User: The target is small ribosomal subunit protein bS6 from Campylobacterota: MNHYETLFVVKATLTDEERNSHIAKIKDIVEKNGGEIVATDEMGIRKLAYSVEKQSRGYYVVIYFKGQGELVGELERNIKFNEQIIKFLTLKYSNKKELAHFEKLVSNLTSTVAPTPAPVEKSEEVTASVEA

The starting minibinder is: SEARRRALLAARRDRMIELFDAFMAELGGEDGPFYYDRNDPRYIELYRAYKERRNRLLDAFDRLLQ

Folding the sequences together gives this model.
């Protein structure tokens, strides 16, 4: 069981719905091939260091996942054929130091507690209802 | 402080993106979307250097975030 990340860059000209559909497809390929998505970091729109296919901006996403090495080959084949993805790189976390980095990166993304002030819940109305 | 922590995490993200973009530029240059071969000796050498720089960056931010 190996630990990986794939950083990929989606064309910034897509609508949010189109972009989310492509991100979901990438995650689905990981899962269909026996992998487990452990975290996702949508880093947002950023300037490219140089134009790619006349694009000056891209939407940067990192997925952190576990799986067998064969998964990576299939994932990258699917990414290469997706015309909406303009750059990608898969990284393997191979030793104890790197695995510690993986765990820290993932832990910062899987926290469901944004630094929440006092309010609670799915909405503040739930707390207000209880107090009333 | 929580504000300091948020600023450090944002800076780390920015630096990681800078390293990624620099690596991709060395691999693909000006020829448009990169298509790399994992068995290419040039890829292997550049990837190793990129991993080393990335690991040092992460170590530095880990020290700042503790």
């Amino acid at each position: 069981m190996n630990h990986y990340e794939t950083l990929f860059v989606v064309k910034a000209t897509l609508t949010d719905e189109e972009r989310n559909s492509h991100i979901a497809k990438i995650k689905d390929i990981v899962e269909k091939n026996g992998g487990e998505i452990v975290a996702t970091d949508e880093m947002g729109i950023r300037k490219l260091a140089y134009s790619v296919e006349k694009q000056s901006r891209g939407y940067y996403v990192v997925i952190y996942f576990k799986g067998q090495g064969e998964l990576v080959g299939e994932l990258e084949r699917n990414i290469k054929f997706n015309e909406q993805i303009i750059k990608f790189l898969t990284l393997k976390y191979s030793n104890k130091k790197e695995l510690a980095h993986f765990e820290k990166l993932v832990s910062n993304l899987t926290s469901t507690v944004a630094p929440t002030p006092a309010p609670v819940e799915k909405s503040e109305e739930v707390t207000a209802s209880v107090e009333a | 402080s929580e504000a300091r922590r948020r600023a450090l995490l944002a800076a780390r993200r920015d630096r990681m993106i800078e390293l990624f973009d620099a690596f991709m530029a060395e691999l693909g240059g000006e020829d448009g979307p990169f298509y790399y071969d994992r068995n290419d000796p040039r890829y292997i050498e550049l990837y190793r250097a990129y991993k080393e720089r990335r690991n040092r960056l992460l170590d530095a931010f880990d020290r700042l975030l503790q």

Where do they meet?

Expert: Two binder helices and their connecting loop lie across the target's sheet and neighboring helices. The target offers nonpolar surface at L7, V9, M43, Y60, L89 and L91, among charged residues such as D41, R46, K87 and K97. All structures here are predicted, and every binding outcome is computed from them rather than measured.

User: What's the binding verdict on P33R?

Expert: Favorable: stronger predicted binding. In the binder's loop, arginine keeps proline's contact with target E53 and adds hydrogen bonds to the target backbone at K80, N82 and I85. Its long reach toward backbone carbonyls probably helps anchor the loop. This design becomes the incumbent, the basis for further changes and comparisons.

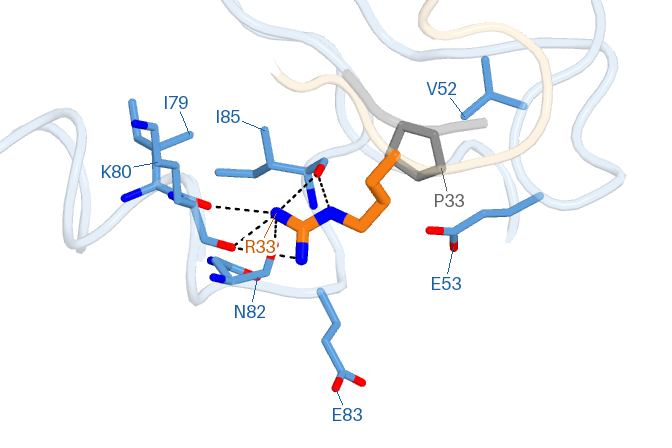
P33R near target E53, K80, N82 and I85, with the old side chain gray, the new one orange and target residues blue. In every panel, a dashed line is a polar contact in that particular model; a bond that most other predictions lack is treated as absent in the text.

User: Is binding lower or higher after F34L?

Expert: Neither; it is predicted to be essentially the same. The loop phenylalanine only grazes target I86 and F88, and leucine is similarly marginal against K87 and F88. The incumbent stays.

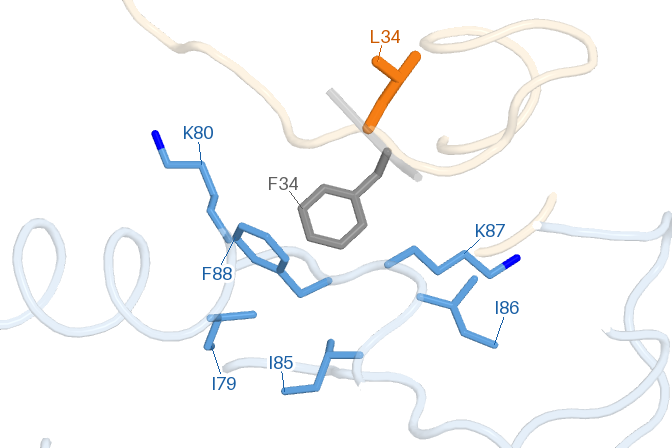
F34L beside target I86, K87 and F88.

User: Consider I17R. Does it raise, lower, or preserve binding?

Expert: Lowers it, by prediction. On the binder's first helix, isoleucine nestles against target M43, R46 and Y60. Arginine gains a hydrogen bond to the target's K47 backbone, but loses M43 and brings positive charge close to R46. Binder Y50 also leaves target L91. Repulsion and poorer packing may both contribute, and I17 is kept.

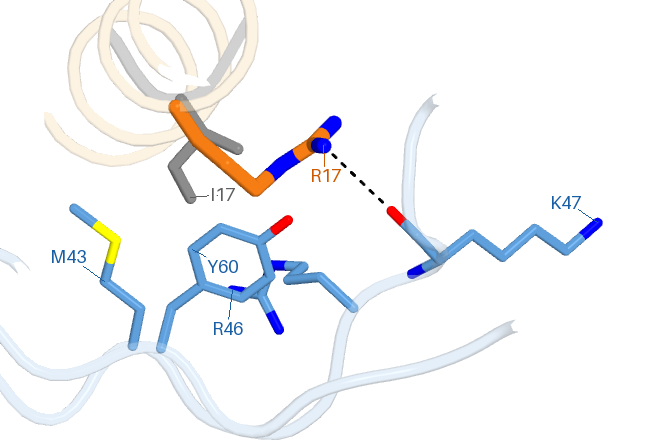
I17R with target M43, R46, K47 and Y60.

User: What's the verdict on E2V?

Expert: Indifferent: no real change in modelled binding. Neither side chain holds a target contact from the start of the first helix. Binder L9 and K51 lose their packing against target N108 and L91, respectively, without evident cost. E2 remains.

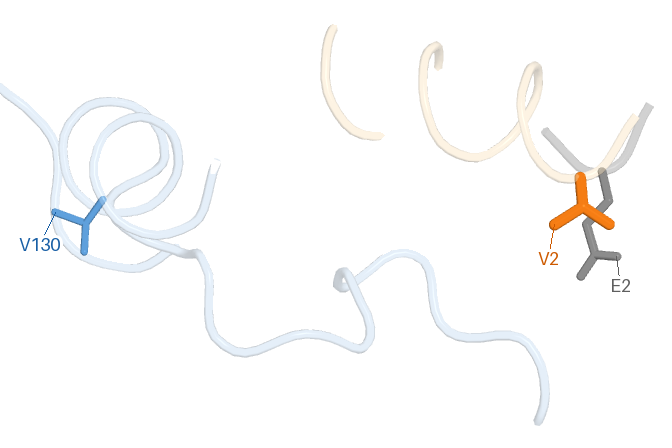
E2V, shown with target V130.

User: Is binding lower or higher with R54L?

Expert: Neither, according to the prediction. On the second helix, arginine forms a salt bridge with target E5, rests against L91 and hydrogen-bonds to Y93; leucine merely brushes the latter two. Meanwhile, binder N55 gains a hydrogen bond to target H101, and binder R13 no longer sits near the like charge of target R46. These shifts may offset the losses. The incumbent keeps R54.

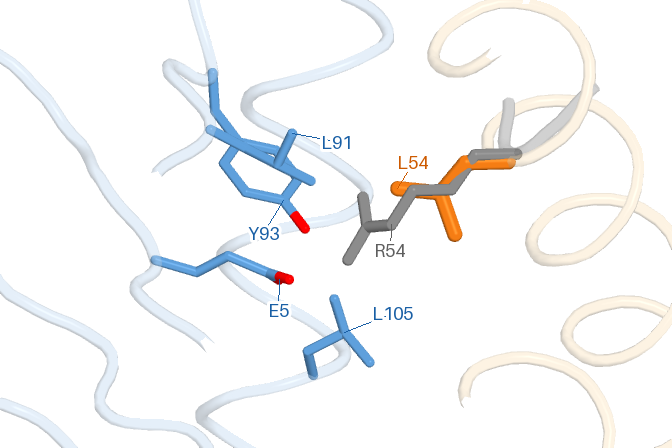
R54L among target E5, L91 and Y93.

User: Take R6N. Does it raise, lower, or preserve binding?

Expert: Preserves it, in the model. This first-helix position has no lasting target contact as arginine or asparagine, so its charge seems to matter little. The change is not carried forward.

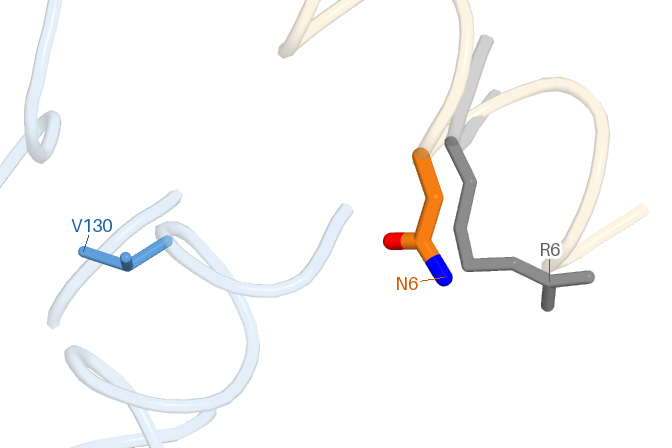
R6N, shown with target V130.

User: What's the binding verdict on L9N?

Expert: Indifferent: no real change is predicted. Leucine on the first helix lies against target N108, which asparagine only skims. Binder M16 and Y50 lose contact with target L105 and L91, respectively, while binder R13 and N55 settle against target D41 and E98. R13 also moves clear of target R46. The shifts appear to balance, and L9 stays.

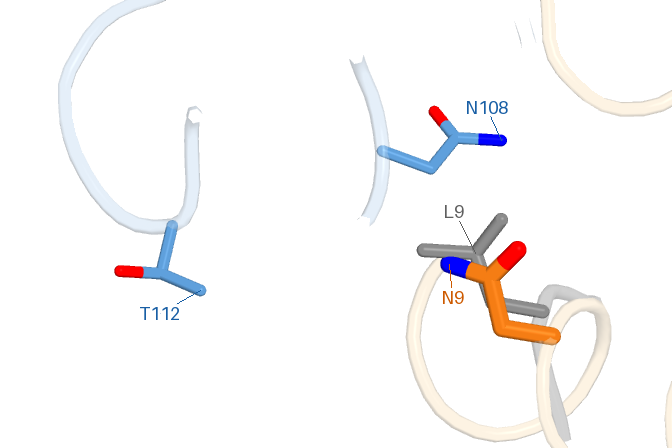
L9N near target N108 and T112.

User: Does binding come out lower or higher after F34M?

Expert: Neither; computed binding is about the same. Where phenylalanine grazes target I86 and F88, methionine reaches target Y50, and its backbone hydrogen-bonds to the backbones of I86 and F88. The contacts don't explain why this brings no gain. The incumbent stands.

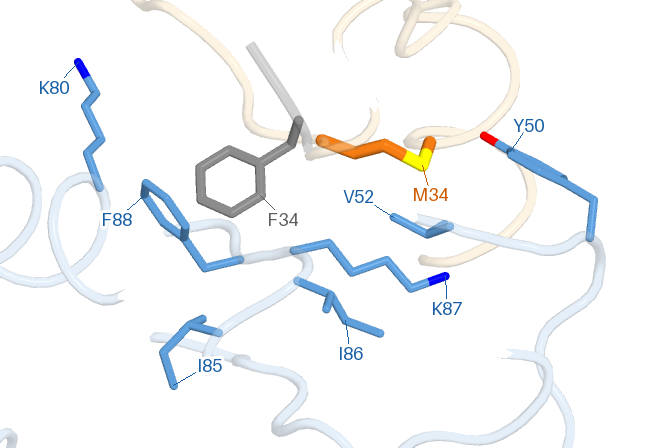
F34M with target Y50, I86 and F88.

User: Consider I17E. Is binding raised, lowered, or preserved?

Expert: Lowered, in the prediction. Glutamate still lies against target R46 and Y60, and even forms a salt bridge with R46, but isoleucine's contact with target M43 disappears. Both charges fare worse here and both lose M43, suggesting that nonpolar packing matters more than charge pairing. I17 is retained.

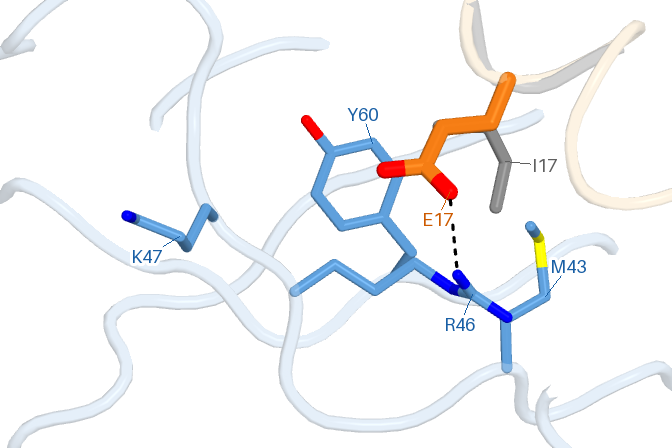
I17E beside target M43, R46 and Y60.

User: And the verdict on E30P?

Expert: Indifferent: expected binding hardly moves. The loop glutamate lightly touches target Y50, S51 and V52, and proline brushes only S51. There seems to be little to lose, and no benefit from restricting the backbone here. E30 stays.

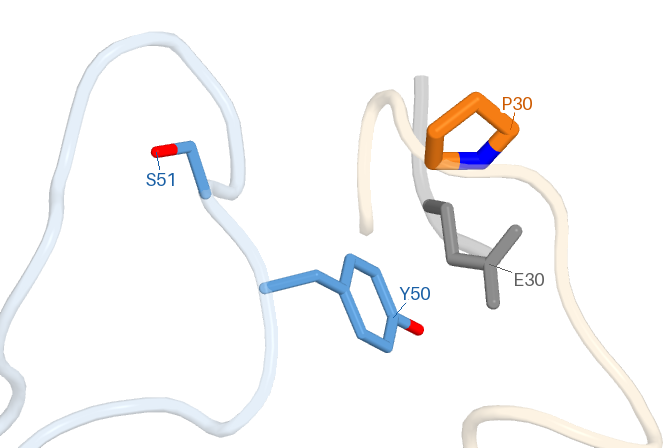
E30P next to target Y50 and S51.

User: Is binding lower or higher after D21T?

Expert: Lower, as modelled. From the first helix, aspartate contacts target A49 and Y60, hydrogen-bonds to Y60 and forms a salt bridge with K87. Threonine keeps only the A49 contact. Its neutral hydroxyl apparently cannot replace a carboxylate serving both polar partners, so D21 remains.

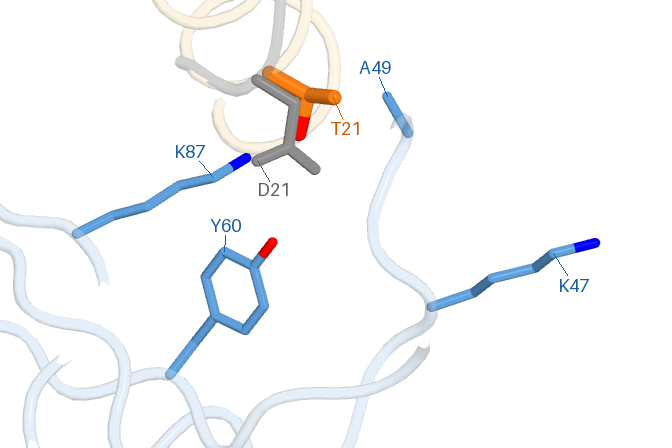
D21T among target A49, Y60 and K87.

User: Consider D59Y. Does it raise, lower, or preserve binding?

Expert: Lowers predicted binding. Aspartate on the second helix pairs with the charge of target K97 and hydrogen-bonds to H101. Tyrosine gives up both bonds for a glancing touch on H101, and binder M16 loses target L105. The missing polar bonds are the likely cause. The incumbent keeps D59.

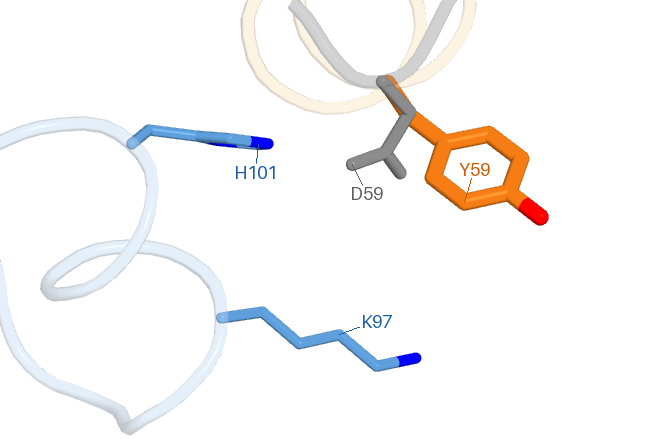
D59Y with target K97 and H101.

User: What's the binding verdict on E2R?

Expert: Indifferent: no real change is computed. Arginine, like glutamate and valine, finds no stable partner on the target, which probably explains why reversing the charge does so little. The incumbent is unchanged.

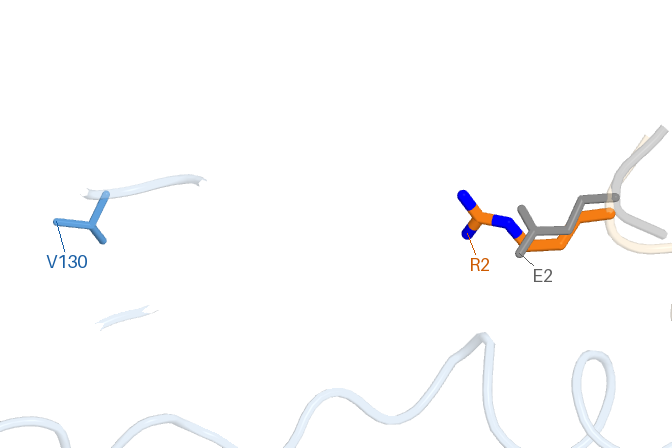
E2R, shown with target V130.

User: Is binding lower or higher with F34A?

Expert: Neither; the prediction is essentially the same. Alanine drops phenylalanine's faint contacts with target I86 and F88. With leucine and methionine also neutral, side-chain size seems unimportant at this loop position. F34 stays.

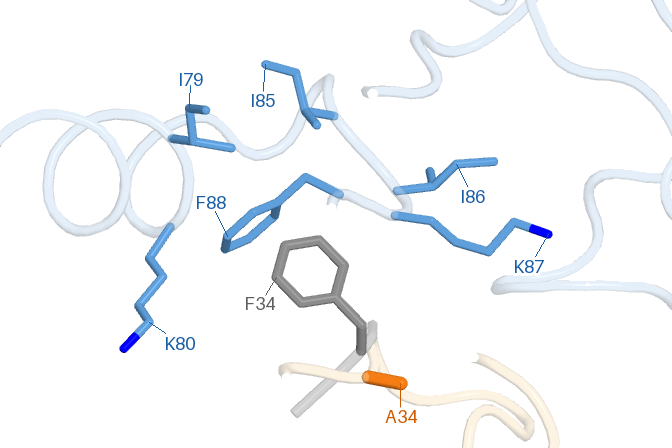
F34A near target I86, K87 and F88.

User: Take L58A. Does it raise, lower, or preserve binding?

Expert: Raises it, by prediction. Leucine on the second helix rests against target H101 and L105, while alanine keeps only H101. Binder M16 trades target L105 for M43, binder R13 settles against target D41 and clear of R46, and binder N55 gains packing against target E98. Binder D62 loses its salt bridge with target K104.

Removing bulk may let the helices seat better, although similar shifts at binder R13 and N55 bring no gain with L9N. This design, carrying P33R+L58A, becomes the incumbent.

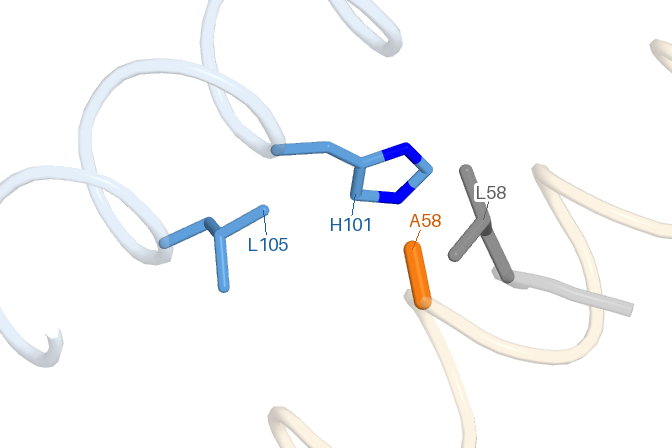
L58A beside target H101 and L105.

User: What's the verdict on D31N?

Expert: Indifferent: predicted binding is about that of the new incumbent. Neither aspartate nor asparagine engages the target steadily from this loop position. Binder E30 comes to rest against target Y50, without evident benefit, and D31 is kept.

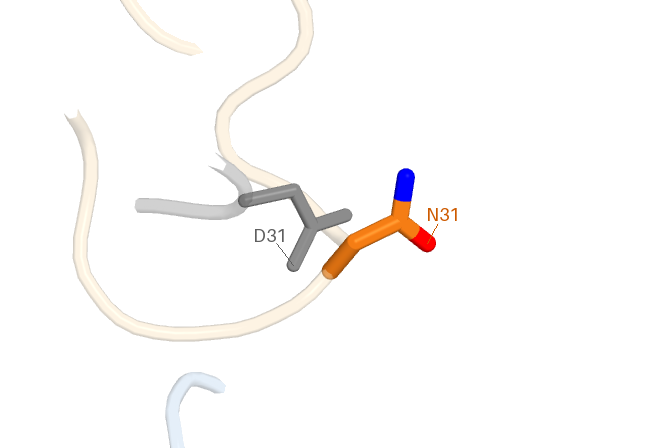
D31N, with no target residue close enough to be drawn.

User: Which design is best overall?

Expert: P33R+L58A, which is predicted to bind better than the start and has a confidently modelled interface.

Its sequence is: SEARRRALLAARRDRMIELFDAFMAELGGEDGRFYYDRNDPRYIELYRAYKERRNRLADAFDRLLQ

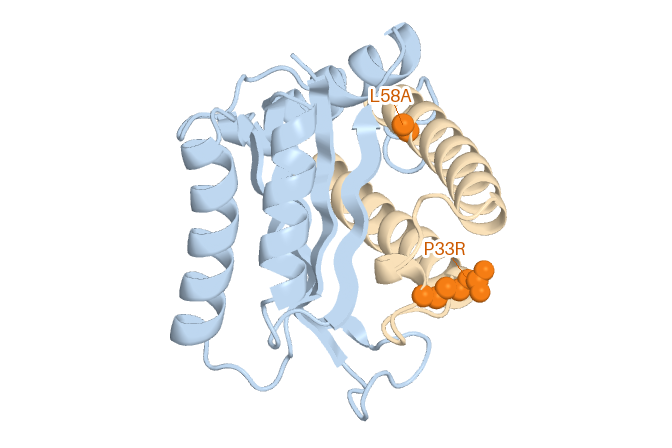
The whole final complex, with the target pale blue, the binder pale orange and the P33R+L58A side chains as orange spheres.

User: What does this target want from a binder?

Expert: The predictions favor a nonpolar center with matched charges around it. Binder position 17 suits a hydrophobic side chain against target M43 and Y60. Nearby, binder F20 covers target L7, V9 and L89, though no trial tests it. Carboxylates are favored at binder 21, for target Y60 and K87, and at binder 59, for target K97 and H101.

They also favor a small residue at binder 58, facing target H101, and arginine at binder 33. That arginine may work by bonding to the target backbone, but those bonds are not among the final model's main contacts, so the reason is tentative.

Binder positions 2, 6, 9, 30, 31, 34 and 54 tolerate the changes tried, without predicted gain. The changes to avoid are a charge of either sign at binder 17 and the loss of the aspartates at binder 21 and 59.